# Tuning a nanobody against a Pontibacter DUF4296 protein

The target was a DUF4296 domain-containing protein from Pontibacter, possibly just one domain of it. The site lay on its helices, where hydrophobic side chains sit among charged and polar ones. All structures and binding effects here came from computation, not experiment.

Target sequence: MVPQEKMVRILADVHTAEAIIETSVIYPDTSLMVFNREQEEILKKHGVSKEDFRTSYRYYLDNLREMDKLYEIIVDTLSVRESKAQAAGSSEQQ

Starting nanobody: QVQLVESGGGLVQPGRSLRLSCAASGYISFLNEMAWYRQAPGKQRELVASIFLFDITKYADSVKGRFTISRDNGKNTVYLQMNSLKPEDTAVYYCNVRSYDYWGQGTQVTVSS

Computed backbone of the complex, before any changes:
């Protein structure tokens, strides 16, 4: 089992990559190929094998209460990332 | 938005096979569940098979070992291979993206002698 903390980081990275790709000017078929590559790079970044991720994610799919708890943390993580990105983008001289 | 088009249904004899296709237009996140549902006349729509991130799959007990869900991410297409069809499999089959309330028009599968 991949630790919950890593599952949160991996899935937050996947959602972030999805959001970036969706805002890009790319044809849908190209976007899916880019996203597939990003998913593999995200697992590599966190040192998690594809098989280990699949086993852990299957557990959450079979235990939806635990999936809900996981996604509460993921949503909080993504909210923090979005706030930091907005602050960096709006660093103004007021 | 996303549009889903099902195809591959038909009338077949028991024990035969069919392969359903669901083509999607637009971008669909691989974090969203893609699934096949079916609805027989007078019954509630029921989940048949789901495919998730990294091609993780789930099946209804009634179809395990007979049906296989798969995805071609390069073509934004989900398939349902249905083997050993039974009269009880007769229904309209729909594909769906769970995170969105998008449904196709459905494809009729009829299994009859």
């Amino acid at each position: 089992m991949v630790p919950q903390e890593k599952m949160v980081r991996i899935l937050a990275d996947v959602h972030t990559a999805e959001a970036i790709i969706e805002t890009s000017v790319i044809y849908p078929d190209t976007s899916l190929m880019v996203f597939n590559r990003e998913q593999e790079e995200i697992l590599k970044k966190h040192g998690v094998s594809k098989e280990d991720f699949r086993t852990s994610y299957r557990y959450y799919l079979d235990n939806l209460r635990e999936m809900d708890k996981l996604y509460e943390i993921i949503v909080d993580t993504l909210s923090v990332r979005e706030s930091k990105a907005q602050a960096a983008g709006s660093s103004e001289q007021q | 938005q996303v549009q889903l088009v099902e195809s591959g249904g038909g009338l077949v004899q028991p024990g035969r096979s069919l392969r359903l296709s669901c083509a999607a237009s637009g971008y669909i996140s691989f974090l969203n569940e893609m699934a096949w549902y079916r609805q027989a006349p007078g019954k509630q729509r029921e989940l048949v098979a789901s495919i998730f991130l990294f091609d993780i799959t789930k099946y209804a007990d009634s179809v395990k070992g007979r049906f296989t869900i798969s995805r071609d991410n390069g073509k934004n297409t989900v398939y349902l291979q249905m083997n050993s069809l039974k009269p009880e499999d007769t229904a309209v089959y729909y594909c769906n993206v769970r995170s969105y309330d998008y449904w196709g028009q459905g494809t009729q599968v009829t299994v009859s002698s």

Numbering is sequential along each chain, not by an antibody scheme. The nanobody initially faced the site with CDR1 (around positions 27–31) and CDR2 (around 52–58). Each candidate carried swaps in the binder and was compared with the reference, meaning the best design so far.

## Ser29Asn, Phe52Leu and Leu53Gln

In CDR1, Ser29 hydrogen-bonded to target Glu18, while in CDR2, Phe52 touched target Leu61 and Leu53 touched target Tyr57. Together, the swaps were predicted to weaken binding. No reliable pose emerged, but shrinking one hydrophobic side chain and making its neighbour polar may have loosened CDR2.

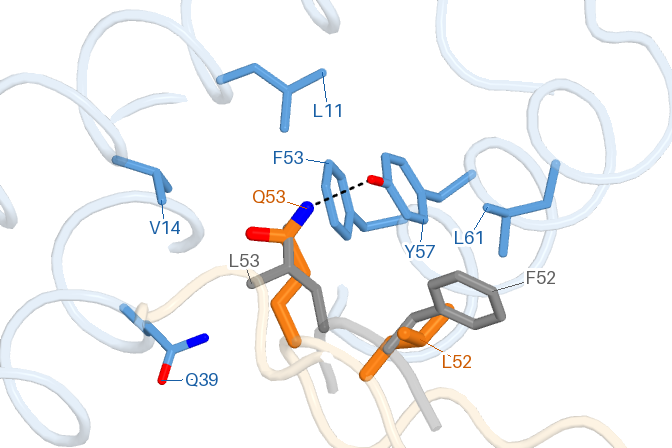
Leu53Gln and Phe52Leu near target Phe53, Tyr57 and Leu61, with old side chains gray, new ones orange and target residues blue. Dashes in these pictures mark polar contacts in a single prediction; the text follows the consensus of the predictions, so the two can differ.

## Leu31Asn

Leu31 in CDR1 rested against target Val14 and His15. Asparagine left predicted binding about the same and was not kept. It hydrogen-bonded to target His15 and Glu18, so polar contacts may have offset the lost hydrophobic one.

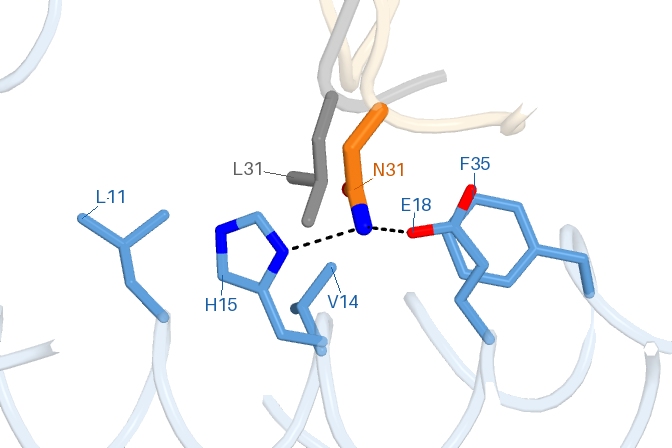
Leu31Asn beside target Val14, His15 and Glu18.

## Phe54Tyr

Phe54 in CDR2 nestled among target Gln39, Leu43, Lys50, Phe53 and Arg54. Adding a hydroxyl was predicted to strengthen binding, and this candidate became the reference.

Tyrosine kept most of that packing, reached target Val14 and hydrogen-bonded to the backbone of target Gln39. Anchoring the ring this way probably outweighed losses elsewhere: Phe52 left target Leu61, and Lys58 lost its salt bridge with target Asp62.

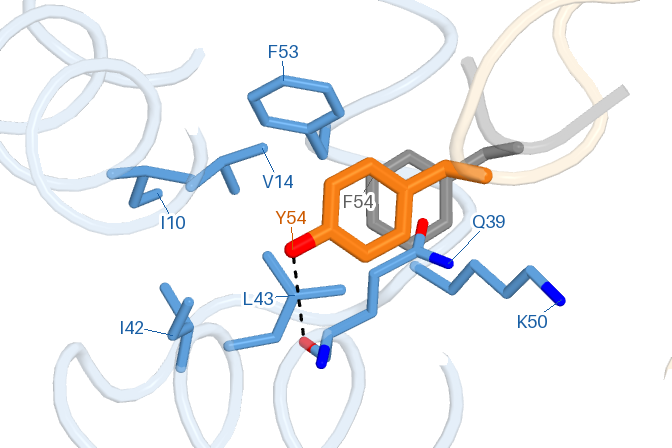
Phe54Tyr among target Val14, Gln39, Leu43 and Phe53.

## Phe30Val

Phe30 in CDR1 lay against target Leu32 and Phe35. With valine, predicted binding hardly moved, and the reference stayed. Valine still met target Phe35 while Leu31 gained contact with target Val14, suggesting that the large ring was dispensable.

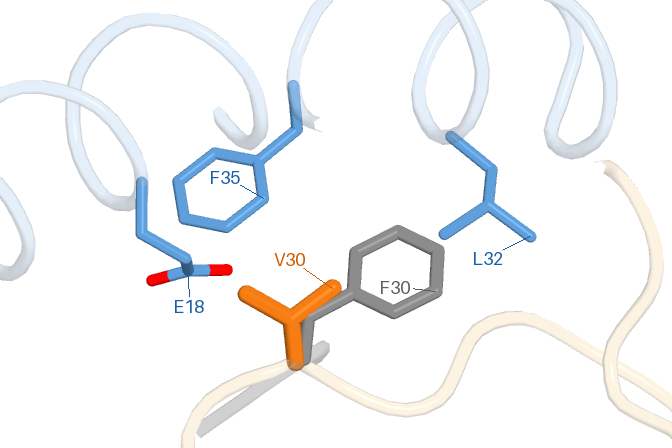
Phe30Val near target Glu18, Leu32 and Phe35.

## Tyr27Asp, Phe30Met and Tyr54Arg

Tyr27 in CDR1 hydrogen-bonded to target Glu18 and touched Glu22, Phe30 met target Leu32 and Phe35, and Tyr54 filled its pocket. This combination was predicted to weaken binding sharply.

The complex could not be modelled with confidence. An acid near the target's glutamates and a cation in a largely hydrophobic pocket were both plausible causes.

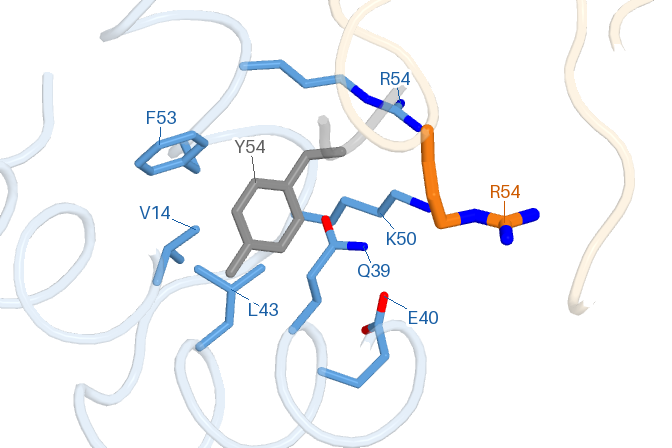
Tyr54Arg, laid onto the reference pose, near target Gln39, Leu43, Lys50 and Arg54.

## Asp55Phe

Asp55 in CDR2 formed salt bridges with target Lys50 and Arg54. A large loss of binding was predicted for phenylalanine, with no dependable pose. The swap removed a complementary charge, though aspartate may also have supported the loop's turn.

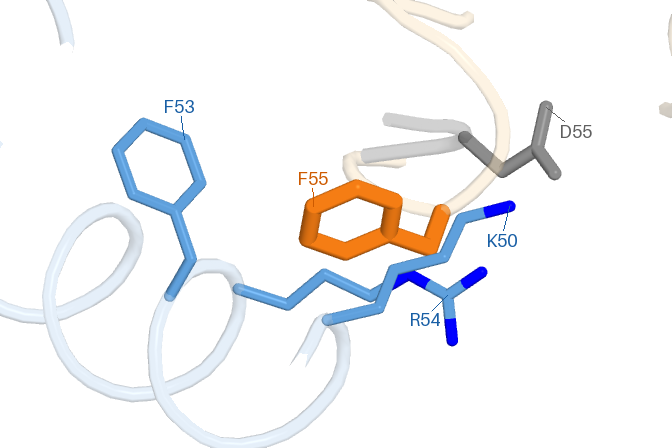
Asp55Phe, laid onto the reference pose, beside target Lys50, Phe53 and Arg54.

## Thr57Ser

Thr57 in CDR2 made a backbone hydrogen bond to target Arg58. Serine was predicted to leave binding essentially unchanged and was not adopted. The bond survived, as expected for a contact that needs no particular side chain.

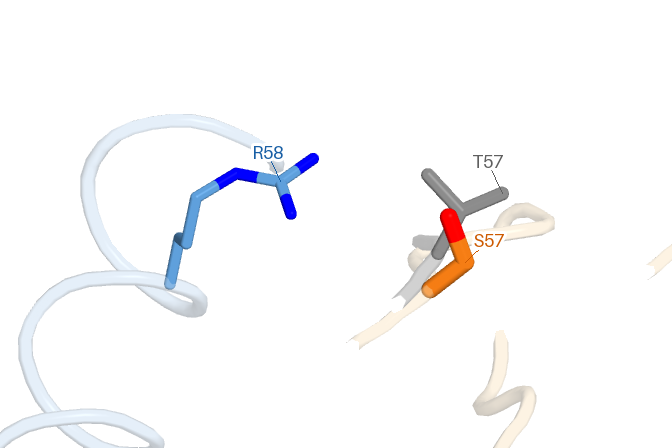
Thr57Ser next to target Arg58.

## Phe52Glu, Tyr54Phe and Asp55Gly

Phe52 leaned on target Tyr57, Tyr54 bonded to target Gln39, and Asp55 paired with target Lys50 and Arg54. Changing all three was predicted to weaken binding. The pose was uncertain, so the cost could not be divided among the lost ring, hydroxyl and salt bridges.

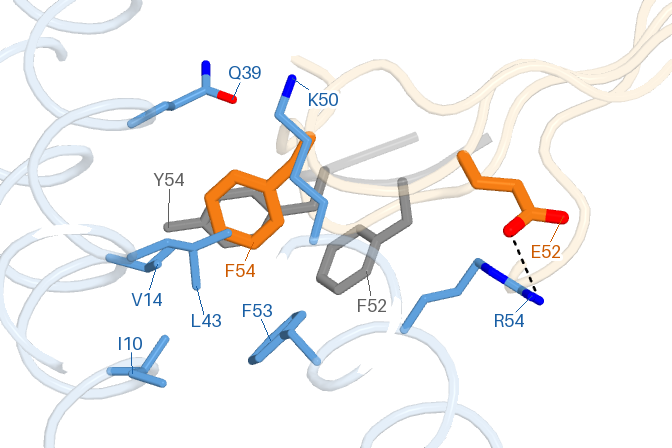
Tyr54Phe and Phe52Glu, with target Gln39, Leu43, Phe53 and Arg54.

## Ile56Val

Ile56 in CDR2 pressed against target Phe53, Arg54 and Tyr57. Trimming it to valine was predicted to strengthen binding greatly, making this the new reference.

Valine touched target Arg54, Tyr57 and Arg58. Phe52 regained target Leu61 and Lys58 recovered its salt bridge with target Asp62, although Ser29 lost its bond to target Glu18. The smaller side chain probably let CDR2 settle better along the helix.

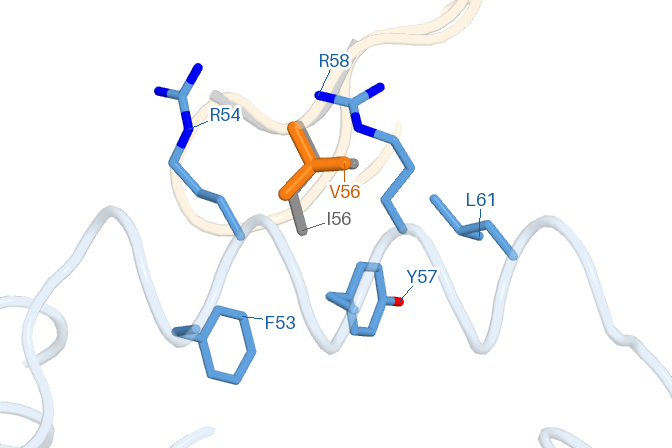
Ile56Val against target Arg54, Tyr57 and Arg58.

## Asn32Tyr, Tyr54Phe and Ser99Glu

Neither Asn32 in CDR1 nor Ser99 in CDR3 had a steady target contact, whereas Tyr54 occupied its pocket. The candidate was predicted to weaken binding substantially.

Tyr32 and Glu99 found no lasting partners. Phe54 stayed in place but lacked the hydroxyl bond to target Gln39, a likely contributor, though indirect effects of the other swaps could not be excluded.

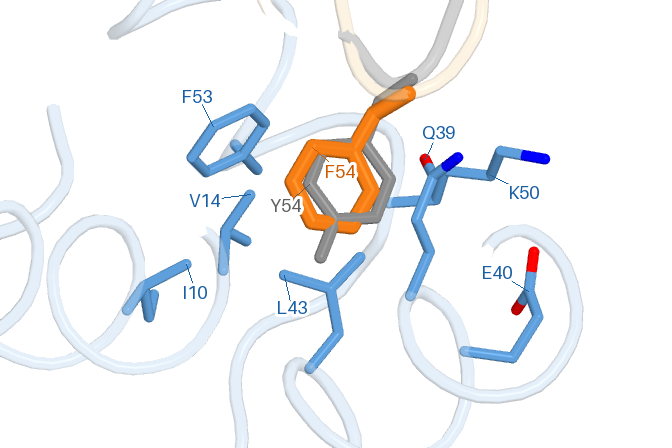
Tyr54Phe among target Val14, Gln39, Leu43 and Phe53.

## Ile28Leu, Phe30Tyr and Tyr54Phe

Ile28 in CDR1 had no stable partner, Phe30 now touched target Glu18, and Tyr54 bonded to target Gln39. Weaker binding was predicted for this set.

Leu28 stayed clear, and Tyr30 spread across target Glu18, Ser31 and Phe35. That extra packing apparently did not compensate for Phe54 lacking the hydroxyl bond and Phe52 leaving target Tyr57.

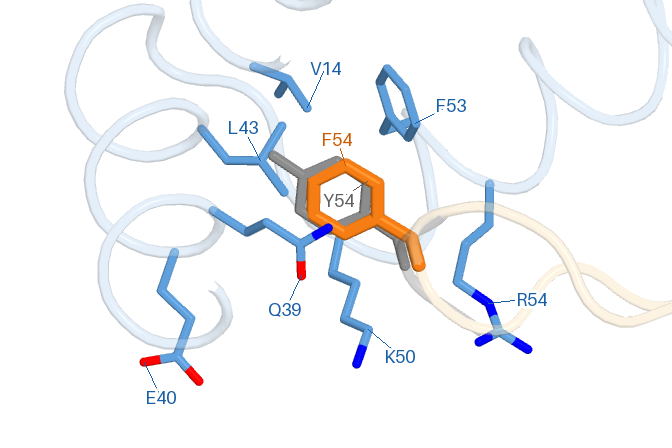
Tyr54Phe near target Gln39, Leu43, Phe53 and Arg54.

## Ile28Phe

Ile28 made no consistent contact with the target. Phenylalanine had little effect on predicted binding and was not retained. Its ring only grazed target Glu18, so the added bulk probably had little to grip.

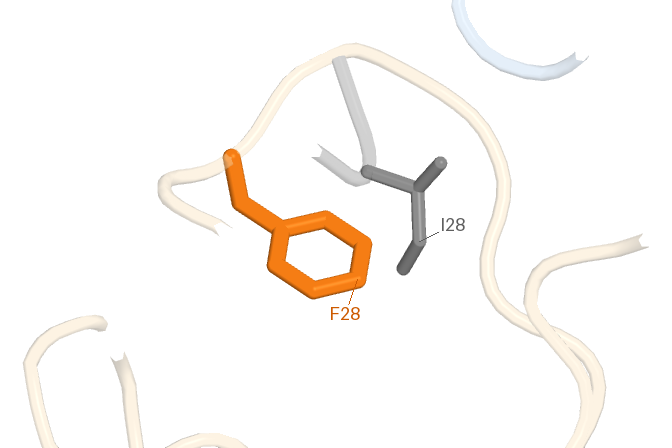
Ile28Phe, with the old binder laid onto the new pose and no target residue close enough to draw.

## Leu53Gly, Tyr54Lys and Asp55Asn

Here Leu53 touched target Leu11, Tyr54 sat in its pocket, and Asp55 only brushed target Lys50 and Arg54. These swaps were predicted to weaken binding severely, and no convincing pose was found. Stripping out adjacent hydrophobic side chains while adding positive charge near basic target residues probably undermined the loop's hold.

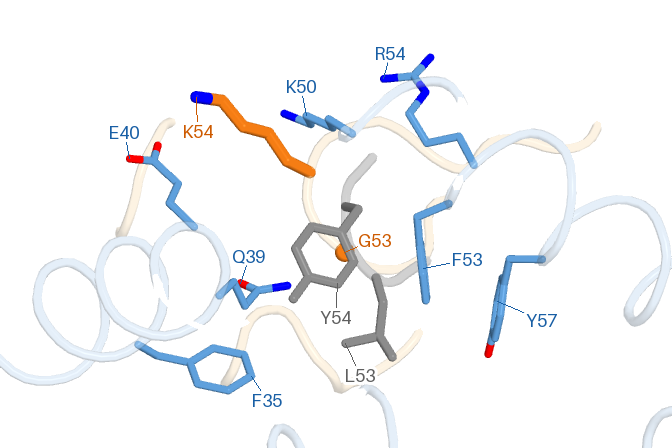
Tyr54Lys and Leu53Gly, laid onto the reference pose, near target Gln39, Lys50, Phe53 and Tyr57.

## Phe30Val, Leu31Phe and Leu53Ile

Phe30 touched target Glu18, Leu31 no longer had a steady partner, and Leu53 met target Leu11. The trio was predicted to strengthen binding and was carried forward as the reference.

Val30 touched target Phe35 and made a backbone hydrogen bond to target Glu18. Phe31 covered target Val14 and His15, while Ile53 fitted against target Val14, Phe53 and Tyr57. Tyr27 also gained packing, and Ser29 recovered its bond to target Glu18. Redistributing hydrophobic bulk seemed to seat both loops better, but no single swap could be credited, and Phe30Val alone had earlier been neutral.

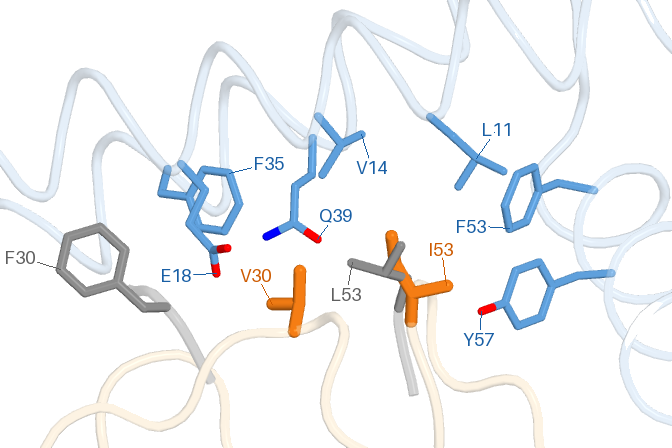
Leu53Ile and Phe30Val with target Val14, Glu18, Phe35, Phe53 and Tyr57.

## Phe31Pro, Phe52Leu and Asp55Asn

Phe31 lay on target Val14 and His15, Phe52 spanned target Tyr57 and Leu61, and Asp55 skimmed target Arg54. Predicted binding fell steeply, leaving no trustworthy pose. Both loops lost an aromatic ring, and proline may also have distorted CDR1.

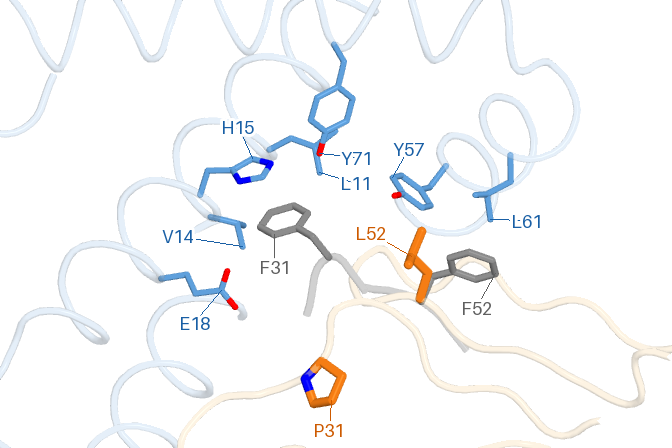
Phe31Pro and Phe52Leu, laid onto the reference pose, near target Val14, His15, Tyr57 and Leu61.

## Ile53Leu, Tyr54Phe and Asp55Gly

Ile53 contacted target Val14, Phe53 and Tyr57, Tyr54 bonded to target Gln39, and Asp55 lay just within reach of target Arg54. The swaps were predicted to weaken binding by a wide margin.

Leu53 lost target Val14, Phe54 lacked the hydroxyl bond, and Phe52 slipped off target Tyr57. Small losses may have added up, perhaps compounded by glycine making the loop more flexible.

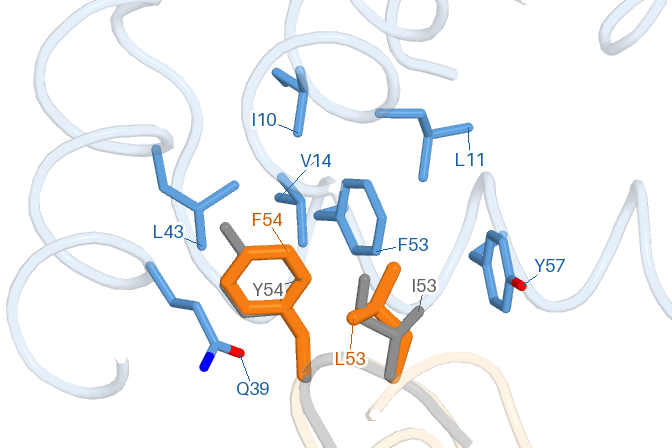
Tyr54Phe and Ile53Leu among target Val14, Gln39, Phe53 and Tyr57.

## Tyr54Glu

Tyr54 was enclosed by target Val14, Gln39, Leu43 and Phe53. Glutamate alone was predicted to weaken binding drastically, and the binder could not be placed reliably. A carboxylate is costly to bury and probably could not replace the ring's packing, even with basic target residues nearby.

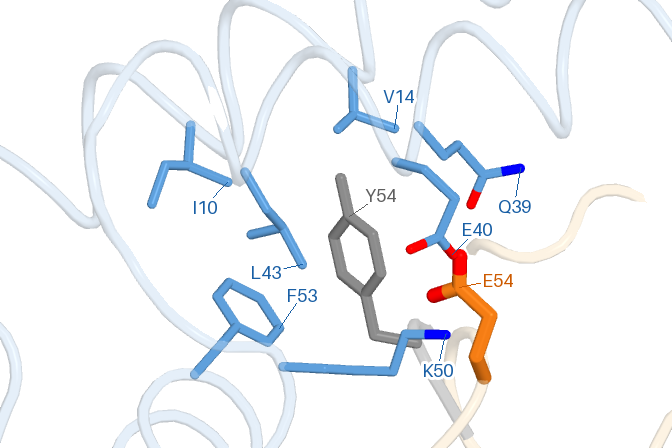
Tyr54Glu, laid onto the reference pose, among target Val14, Gln39, Leu43 and Phe53.

## Ser29Lys, Phe31Tyr and Thr57Val

Ser29 hydrogen-bonded to target Glu18, Phe31 covered target Val14 and His15, and Thr57's backbone bonded to target Arg58. This candidate was predicted to weaken binding.

Lys29 merely grazed target Glu22, Tyr31 shifted to target Glu18, and Tyr27 left target Leu32. Val57 kept the backbone bond, so a displaced CDR1 seemed the likelier cause.

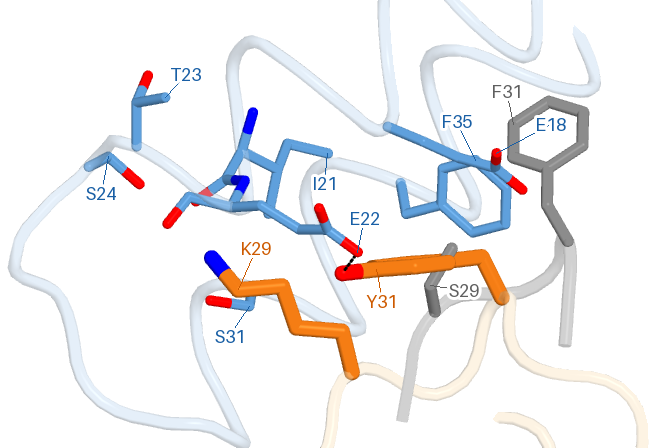
Phe31Tyr and Ser29Lys, with the old binder laid onto the new pose, near target Glu18, Glu22 and Phe35.

## Tyr27Glu, Phe31Met and Val56Asp

Tyr27 engaged target Glu18 and Leu32, Phe31 met target Val14 and His15, and Val56 rested on target Arg54, Tyr57 and Arg58. Much weaker binding was predicted, without a credible pose. Glu27 may have repelled target Glu18, and Asp56 may have disrupted close packing despite the neighbouring arginines.

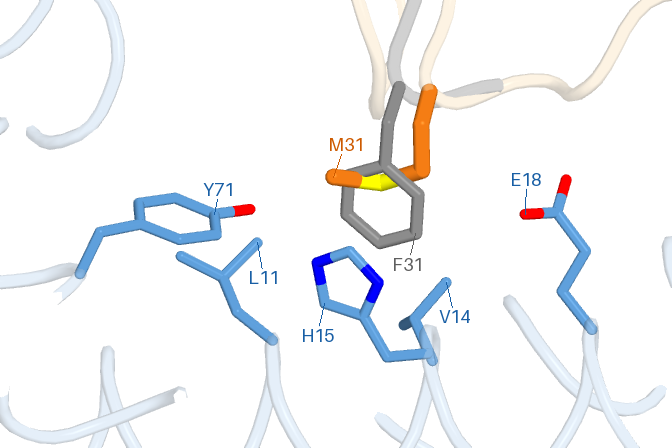
Phe31Met, laid onto the reference pose, near target Val14, His15 and Glu18.

## The best design and what the target favored

The best design combined Phe54Tyr, Ile56Val, Phe30Val, Leu31Phe and Leu53Ile. It was predicted to bind far more strongly than the starting nanobody, with a confidently modelled interface.

Final sequence: QVQLVESGGGLVQPGRSLRLSCAASGYISVFNEMAWYRQAPGKQRELVASIFIYDVTKYADSVKGRFTISRDNGKNTVYLQMNSLKPEDTAVYYCNVRSYDYWGQGTQVTVSS

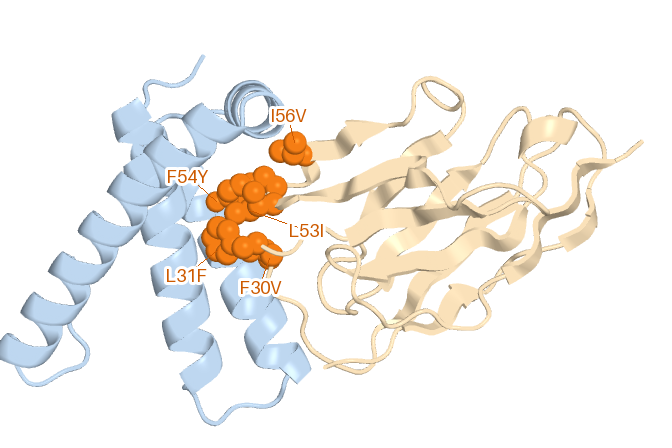
The final complex, with the target pale blue, the binder pale orange and side chains that differ from the start as orange spheres.

The predictions favored an interface centred on CDR2, with the clearest evidence at binder positions 54 and 56. Position 54 suited tyrosine, its ring among target Val14, Gln39, Leu43 and Phe53 and its hydroxyl bonded to the Gln39 backbone. Position 56 preferred compact valine to isoleucine. Around them, Phe52 and Ile53 covered the hydrophobic surface near target Tyr57, and Lys58 paired with target Asp62. Asp55 looked worth keeping despite its faint final contact, since every candidate replacing it fared worse, though only phenylalanine was tried alone.

In CDR1, the models favored Tyr27 and Ser29 as hydrogen-bond partners for target Glu18, with Val30 against target Phe35 and Phe31 over target Val14 and His15. That support came mainly from combined swaps. Binder positions 28 and 57 tolerated their single swaps without gain.

The predictions argued against putting a charge at binder position 54 or removing its hydroxyl, and against a bulky ring at 55. More tentatively, they disfavored acids at 27 or 56 and the loss of hydrophobic bulk at 52 and 53.